Biochemist: The target is a DUF6984 domain-containing protein from Bacteroidota: MAERREVREEELVLVKHLIQLGGENPSDFELPMMVDDYENAVMGSINFTEPEKSPYKGDIVQVVYRDVDRVPVVITLTKNENNEILDMDFWKKDFSKLQQYPKPEDVQIFNNNGLV

The starting binder is a nanobody: QVQLVESGGGLVQAGGSLRLSCAVSGRTSSVRAMGWFRQAPGKEREFVAGISSDGIPSYVADSAKGRFTISRDNAKNSVYLQMDSLKPEDTALYYCAATYGRSLEAVAQEEGNDYWGQGTQVTVSS

Here is the predicted structure of the unmutated complex.
Amino acid sequence: MAERREVREEELVLVKHLIQLGGENPSDFELPMMVDDYENAVMGSINFTEPEKSPYKGDIVQVVYRDVDRVPVVITLTKNENNEILDMDFWKKDFSKLQQYPKPEDVQIFNNNGLV
Amino acid sequence: QVQLVESGGGLVQAGGSLRLSCAVSGRTSSVRAMGWFRQAPGKEREFVAGISSDGIPSYVADSAKGRFTISRDNAKNSVYLQMDSLKPEDTALYYCAATYGRSLEAVAQEEGNDYWGQGTQVTVSS
Repeated sequence: MAERREVREEELVLVKHLIQLGGENPSDFELPMMVDDYENAVMGSINFTEPEKSPYKGDIVQVVYRDVDRVPVVITLTKNENNEILDMDFWKKDFSKLQQYPKPEDVQIFNNNGLV
Repeated sequence: QVQLVESGGGLVQAGGSLRLSCAVSGRTSSVRAMGWFRQAPGKEREFVAGISSDGIPSYVADSAKGRFTISRDNAKNSVYLQMDSLKPEDTALYYCAATYGRSLEAVAQEEGNDYWGQGTQVTVSS
């Protein structure tokens, strides 16, 4: 069972940036100050809203950056059926530990074609 | 409630190919990520490949990298594992798994999956 913790400043800044990149307004979302890490997660994923309370509805945006070890990391911001931010999911291509959390200027919109 | 049904297993000669399918039914919009695991006789179940529900991020374990491809067809509510260049070591019972509210990182962990299929046998002869 994941333990809830206070959201980090770098996480909050990134979430707001991703909402804007997804074409939405950060002020339209009530961002929780407490988040959960995934069990045994090391890639940086966090859960803002308990999944059991309201199901996943869809993605707000997907972005990509390269970690300091040059491995691509895809980040997906999602929302639930109540239009609350559900999670910010990190996929580091080799599943290794995230080494450096991205700044907003490091990410760009992810296009599914061509990146594996 | 989500149900997972695997198909496409069978007997194949080494170097051959098989395509496994996992049909998903029930509350499919709640599934965040899906994956394939396998269990050879006398071994623990191990992660093979995973794909997010939106189909964009995917990962294939090192033992199958370059040989297996995971894909998703949302119109058919199905996830596929294309297995090429099969080896006798790939012989195992293959399970489809799915997770709510969690992502690709969670599906790669056996404990991170909420639903499992019954499994489909893959046997690779030399």

Numbering each chain sequentially, where do they meet?

Structural biologist: On target strands bearing Y38, D87, D89 and W91, and loops bearing M43, Y56 and F95. All three binder CDR loops take part. Every structure and effect here is a computed prediction, with no binding measured.

Biochemist: Each step is compared with the current lead, initially the starting design. Does the variant with R to Q at position 32 lose predicted affinity?

Structural biologist: Yes, a great deal. The binder's R32, in CDR1, rests against target Y56 and forms a salt bridge with target D87. With glutamine, no reliable pose emerges, plausibly because D87 loses its positive partner.

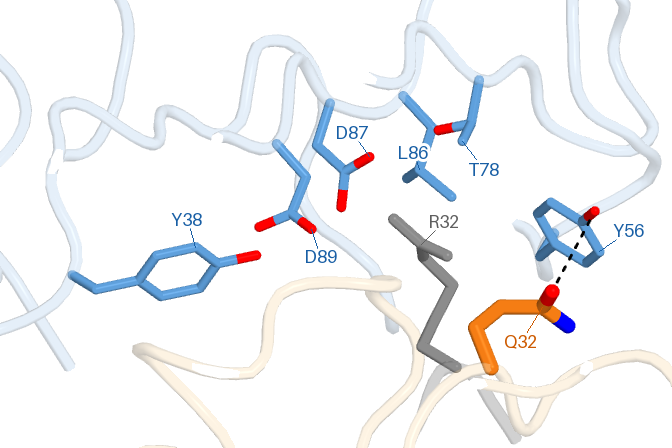
R to Q at position 32, with the old side chain gray, the new one orange and target residues, including Y56 and D87, blue. In every panel, a dashed line is a polar contact in that particular model; the text follows the consensus of the predictions, so the two can differ.

Biochemist: Does combining R to Q at position 32, S to G at 52 and L to I at 104 hurt predicted binding?

Structural biologist: Yes, badly, and the binder's placement becomes uncertain. Its S52 has no stable contact, while its L104 lies against target W91 and F95. Q32 is already costly alone, so the other mutations cannot be judged.

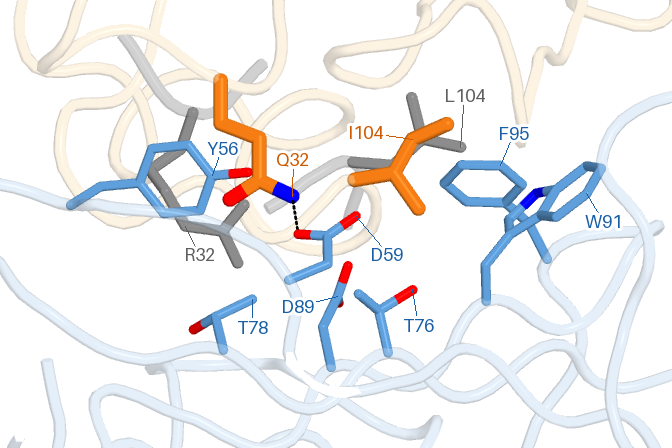
R to Q at position 32 and L to I at 104, with target Y56, W91 and F95.

Biochemist: Gain, loss or no change from I to L at position 56 with R to A at 102?

Structural biologist: A predicted loss, with no dependable pose. In the current lead, I56 meets target N112 and R102 meets target Y38. Reshaping the first side chain or truncating the second could be responsible.

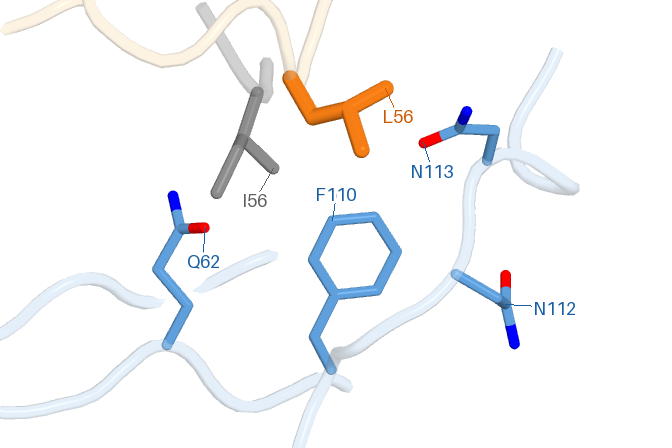
I to L at position 56, with target F110 and N112.

Biochemist: How does G to R at position 101 compare with the current lead?

Structural biologist: It probably matches it. This CDR3 glycine only grazes target Y38, P51 and D87. Arginine settles against Y38 but forms no salt bridge, and the starting design stays.

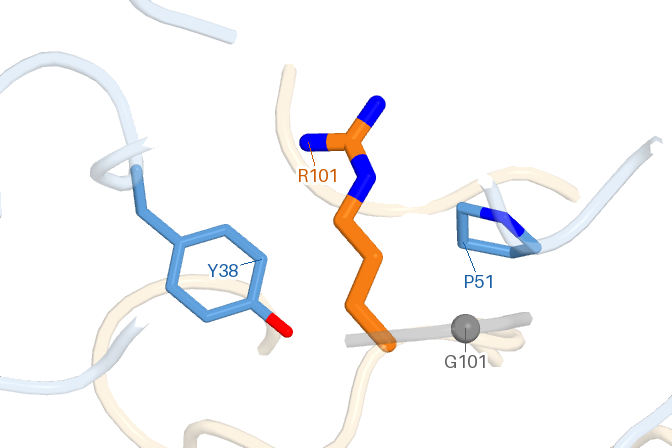
G to R at position 101, with target Y38 and P51.

Biochemist: After S to R at position 30, P to R at 57 and R to D at 102, is predicted binding more or less avid?

Structural biologist: Less avid, it seems, and the pose is unresolved. Binder S30 only brushes target P55, but binder P57 sits against target V74 and W91, a greasy patch that may disfavor charge. Reversing the charge at binder position 102, near an acidic surface, could also contribute.

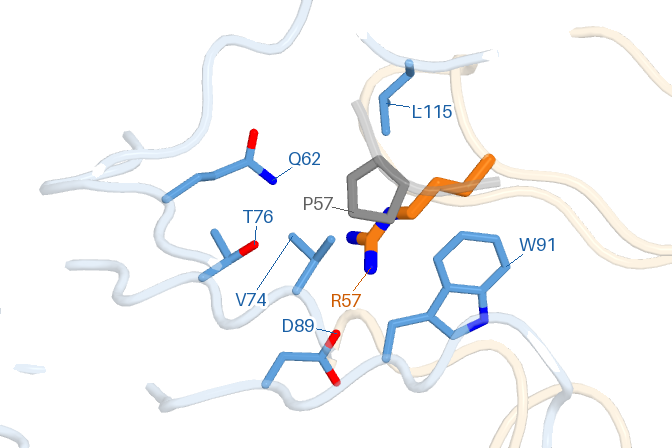
P to R at position 57, with target V74 and W91.

Biochemist: What happens to affinity with R to K at position 32 and Y to R at 59?

Structural biologist: Predicted affinity falls, with no convincing placement. Lysine keeps the charge but may not reach target D87, while binder position 59 loses the ring lying against target D94 and F95. Either could matter.

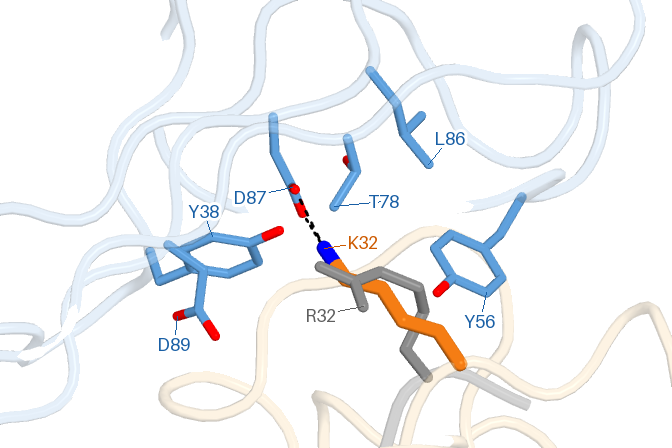
R to K at position 32, with target Y56 and D87.

Biochemist: Does the variant with R to Y at position 32 lose predicted affinity?

Structural biologist: Yes, and its pose is uncertain. Tyrosine could in principle stack on target Y56, but it cannot replace the salt bridge to target D87.

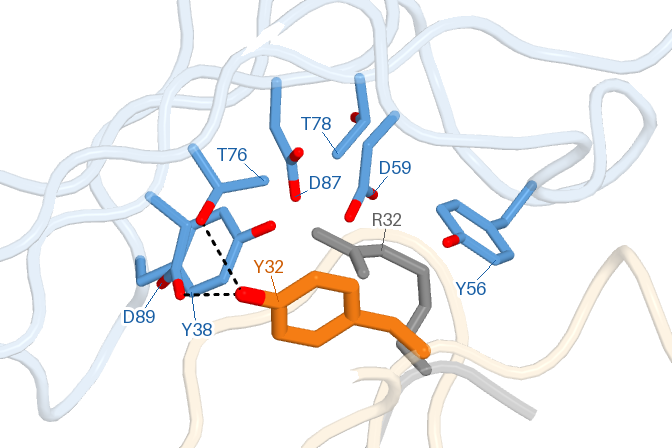
R to Y at position 32, with target Y56 and D87.

Biochemist: Does R to Q at position 32 with G to R at 101 hurt predicted binding?

Structural biologist: No, it helps, and this becomes the current lead. The pose shifts, with binder Q32 still against target Y56. Binder R101 now forms salt bridges with target E50 and D87, contacts N47 and P51, and hydrogen-bonds to the T49 backbone. Target D59 pairs with binder R102 and escapes the like charge of binder D54, although binder L104 leaves target W91.

Neither mutation helps alone. I infer that removing R32 frees target D87 for the new arginine.

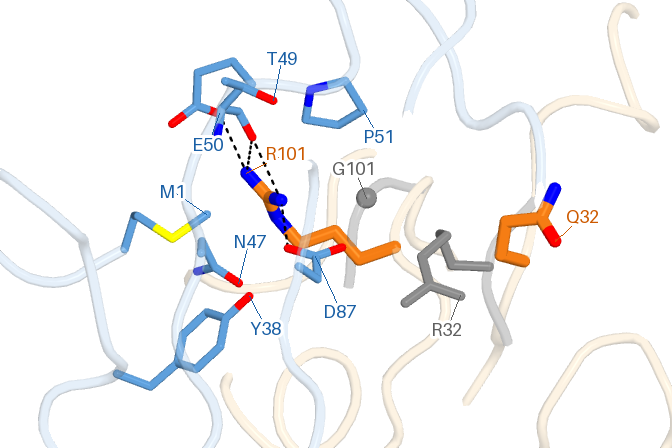
G to R at position 101 and R to Q at 32, with target T49, E50 and D87.

Biochemist: Gain, loss or no change from Y to R at position 59, E to Y at 105 and A to V at 108?

Structural biologist: A large predicted loss, without a trustworthy pose. Binder E105 hydrogen-bonds to the target backbone from V42 to S45, a carboxylate's job that tyrosine would struggle to do. But binder Y59 and A108 both touch target F95, so the cause is not isolated.

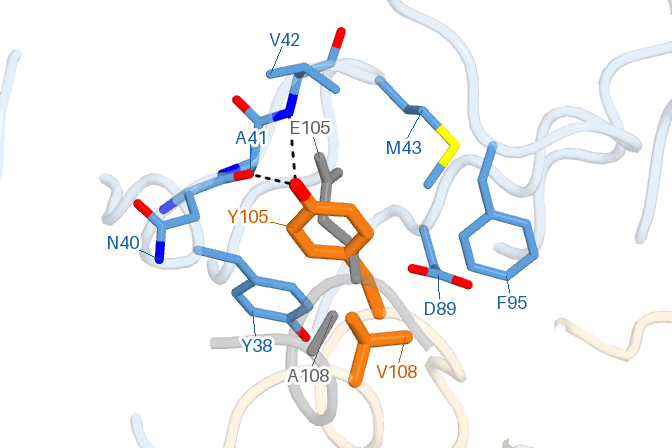
E to Y at position 105 and A to V at 108, with target V42, M43 and F95.

Biochemist: Evaluate Y to L at position 100 against the current lead.

Structural biologist: It probably outperforms it by a wide margin, and is carried forward. Tyrosine contacts target P51 and E52, whereas leucine keeps only P51. Binder R102 gains target T78, and binder E105 gains target Y38. The smaller hydrophobic side chain may let CDR3 seat better, though these contacts hardly explain so large an effect.

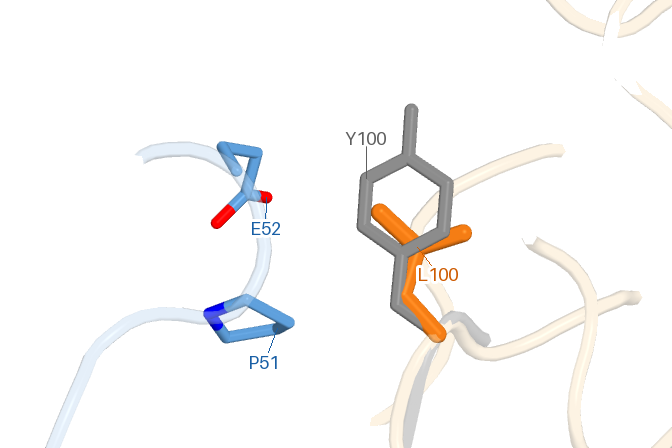
Y to L at position 100, with target P51 and E52.

Biochemist: After R to L at position 102, is modelled binding more or less avid?

Structural biologist: Far less avid, it seems, with no reliable placement. The arginine lies along target Y56 and T78 and pairs with target D59. Leucine offers neither that reach nor that charge, which probably explains the drop.

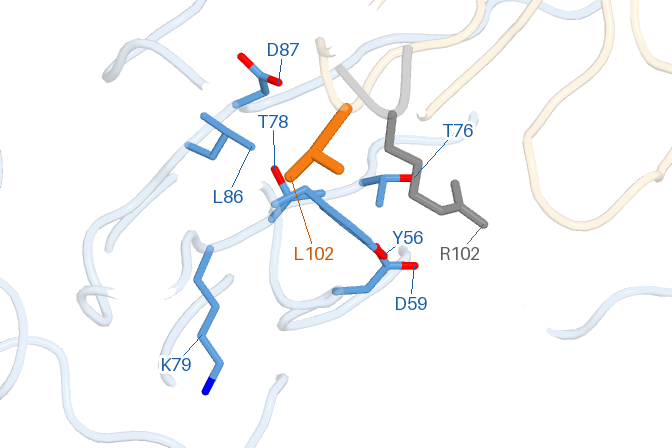
R to L at position 102, overlaid on the earlier pose, with target Y56, D59 and T78.

Biochemist: What happens to affinity with M to T at position 34, P to L at 57 and G to L at 112?

Structural biologist: Predicted affinity falls. Binder P57 has no stable contact in the current lead, whereas leucine reaches target V74 and W91. Binder L112 presses on target Y38, which glycine only skims. Yet binder R101 loses target N47, T49 and E50, perhaps outweighing those additions. Binder position 34 has no lasting target contact either way, so any effect there is presumably indirect.

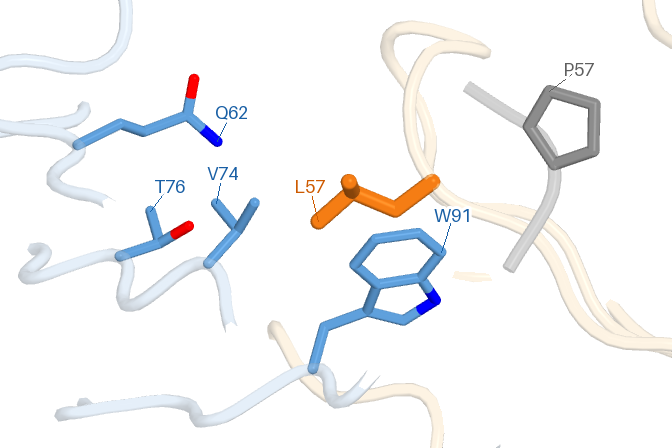
P to L at position 57, the old binder overlaid on the new pose, with target V74 and W91.

Biochemist: Does the variant with Y to A at position 59, L to V at 100 and R to P at 102 lose predicted affinity?

Structural biologist: Yes, heavily, and no clear pose remains. The mutations shorten the side chains meeting target F95 and P51 and remove the partner of target D59. Proline may also distort CDR3.

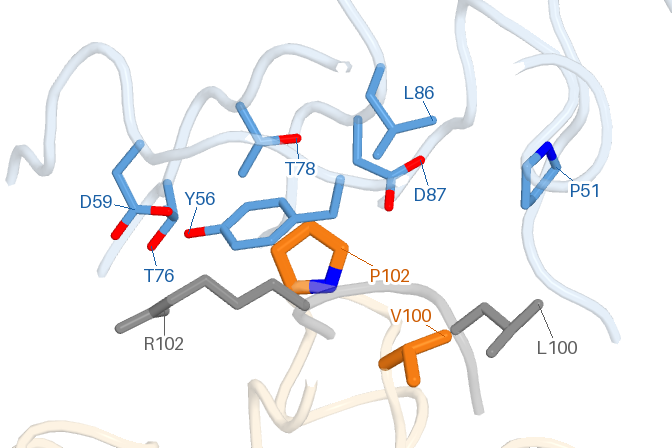
R to P at position 102 and L to V at 100, with target P51, Y56 and D59.

Biochemist: Does Y to K at position 59 hurt predicted binding?

Structural biologist: Yes, severely, leaving the placement uncertain. Lysine might seem suited to target D94, but this single mutation suggests that the ring's packing against target D94 and F95 matters more than complementary charge.

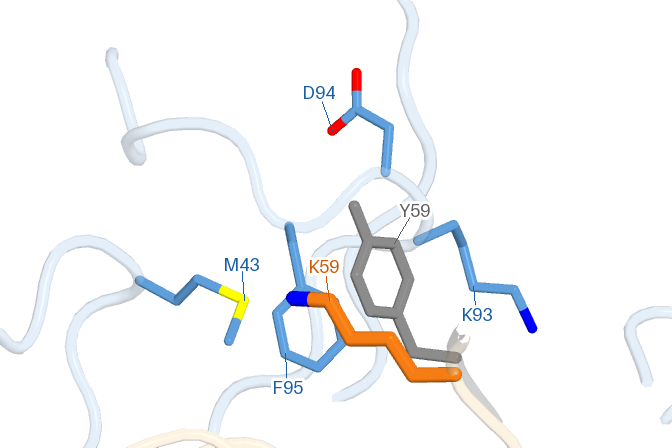
Y to K at position 59, overlaid on the earlier pose, with target D94 and F95.

Biochemist: Gain, loss or no change from S to T at position 52, P to L at 57 and T to S at 99?

Structural biologist: A predicted gain, and all three join the current lead. Binder L57 covers target V74 and W91, which proline no longer holds. Binder S58 gains a backbone hydrogen bond to target W91, and binder I56 meets target F110 and N112. Binder positions 52 and 99 lack stable contacts before and after. Leucine's hydrophobic fit is the tempting explanation, but it is never tested alone.

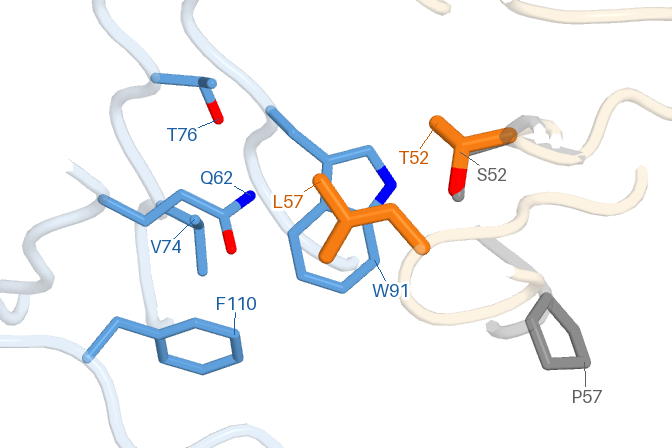
P to L at position 57 and S to T at 52, the old binder overlaid on the new pose, with target V74 and W91.

Biochemist: Evaluate I to Y at position 56, S to D at 58 and R to L at 101 against the current lead.

Structural biologist: The variant probably underperforms it greatly. Binder L101 touches target P51 and L86 but cannot pair with E50 or D87, a likely cost. Binder Y56 also loses target F110, and binder D58 lacks the hydrogen bond to target W91.

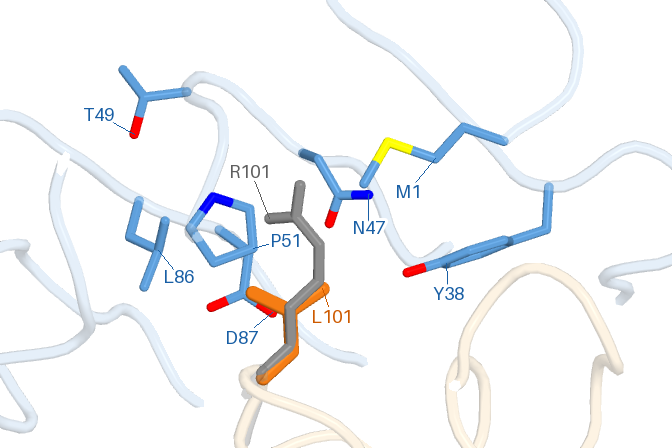
R to L at position 101, with target P51, L86 and D87.

Biochemist: After Q to L at position 109, is modelled binding more or less avid?

Structural biologist: Less avid, it seems. Leucine keeps target Y38 and N40 and adds A41, and other contacts appear elsewhere. However, CDR2 loses its packing against target F110 and V74 and its backbone bond to W91, apparently a poor trade.

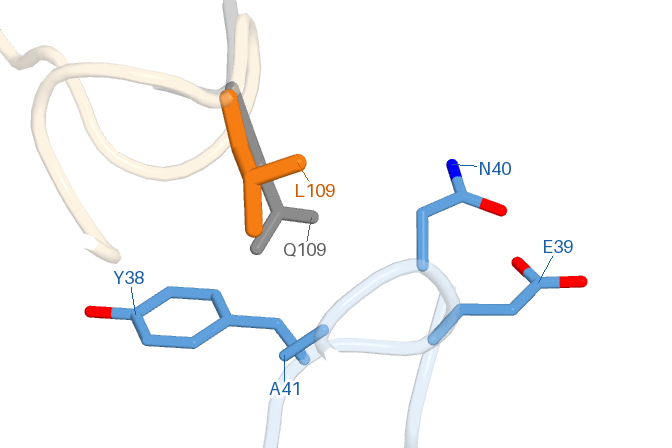
Q to L at position 109, with target Y38, N40 and A41.

Biochemist: Which design comes out best?

Structural biologist: The one carrying Q32, T52, L57, S99, L100 and R101. It has a confidently modelled interface and is predicted to be far better than the start: QVQLVESGGGLVQAGGSLRLSCAVSGRTSSVQAMGWFRQAPGKEREFVAGITSDGILSYVADSAKGRFTISRDNAKNSVYLQMDSLKPEDTALYYCAASLRRSLEAVAQEEGNDYWGQGTQVTVSS

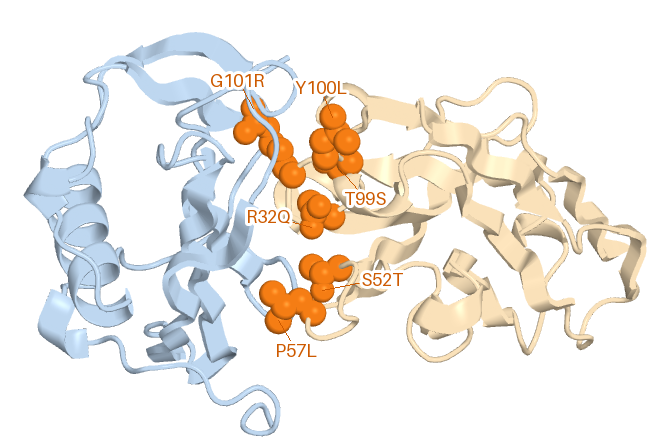
The final complex, target pale blue and binder pale orange, with side chains that differ from the start as orange spheres.

Biochemist: What does this target want from a binder?

Structural biologist: In CDR3, the predictions favor arginine at 101 for target E50 and D87, together with glutamine at CDR1 position 32, and arginine at 102 for target D59. They prefer leucine to tyrosine at 100, against target P51, and favor keeping the binder's Y59 against target D94 and F95.

With less direct support, they favor hydrophobic binder residues at 56, 57 and 104 for target F110, V74, W91 and F95, and glutamate at 105 for the target loop around M43. They disfavor leaving target D87 or D59 without a positive partner once paired, placing a positive charge at binder position 59, and adding hydrophobic contacts at the expense of existing salt bridges or CDR2 packing.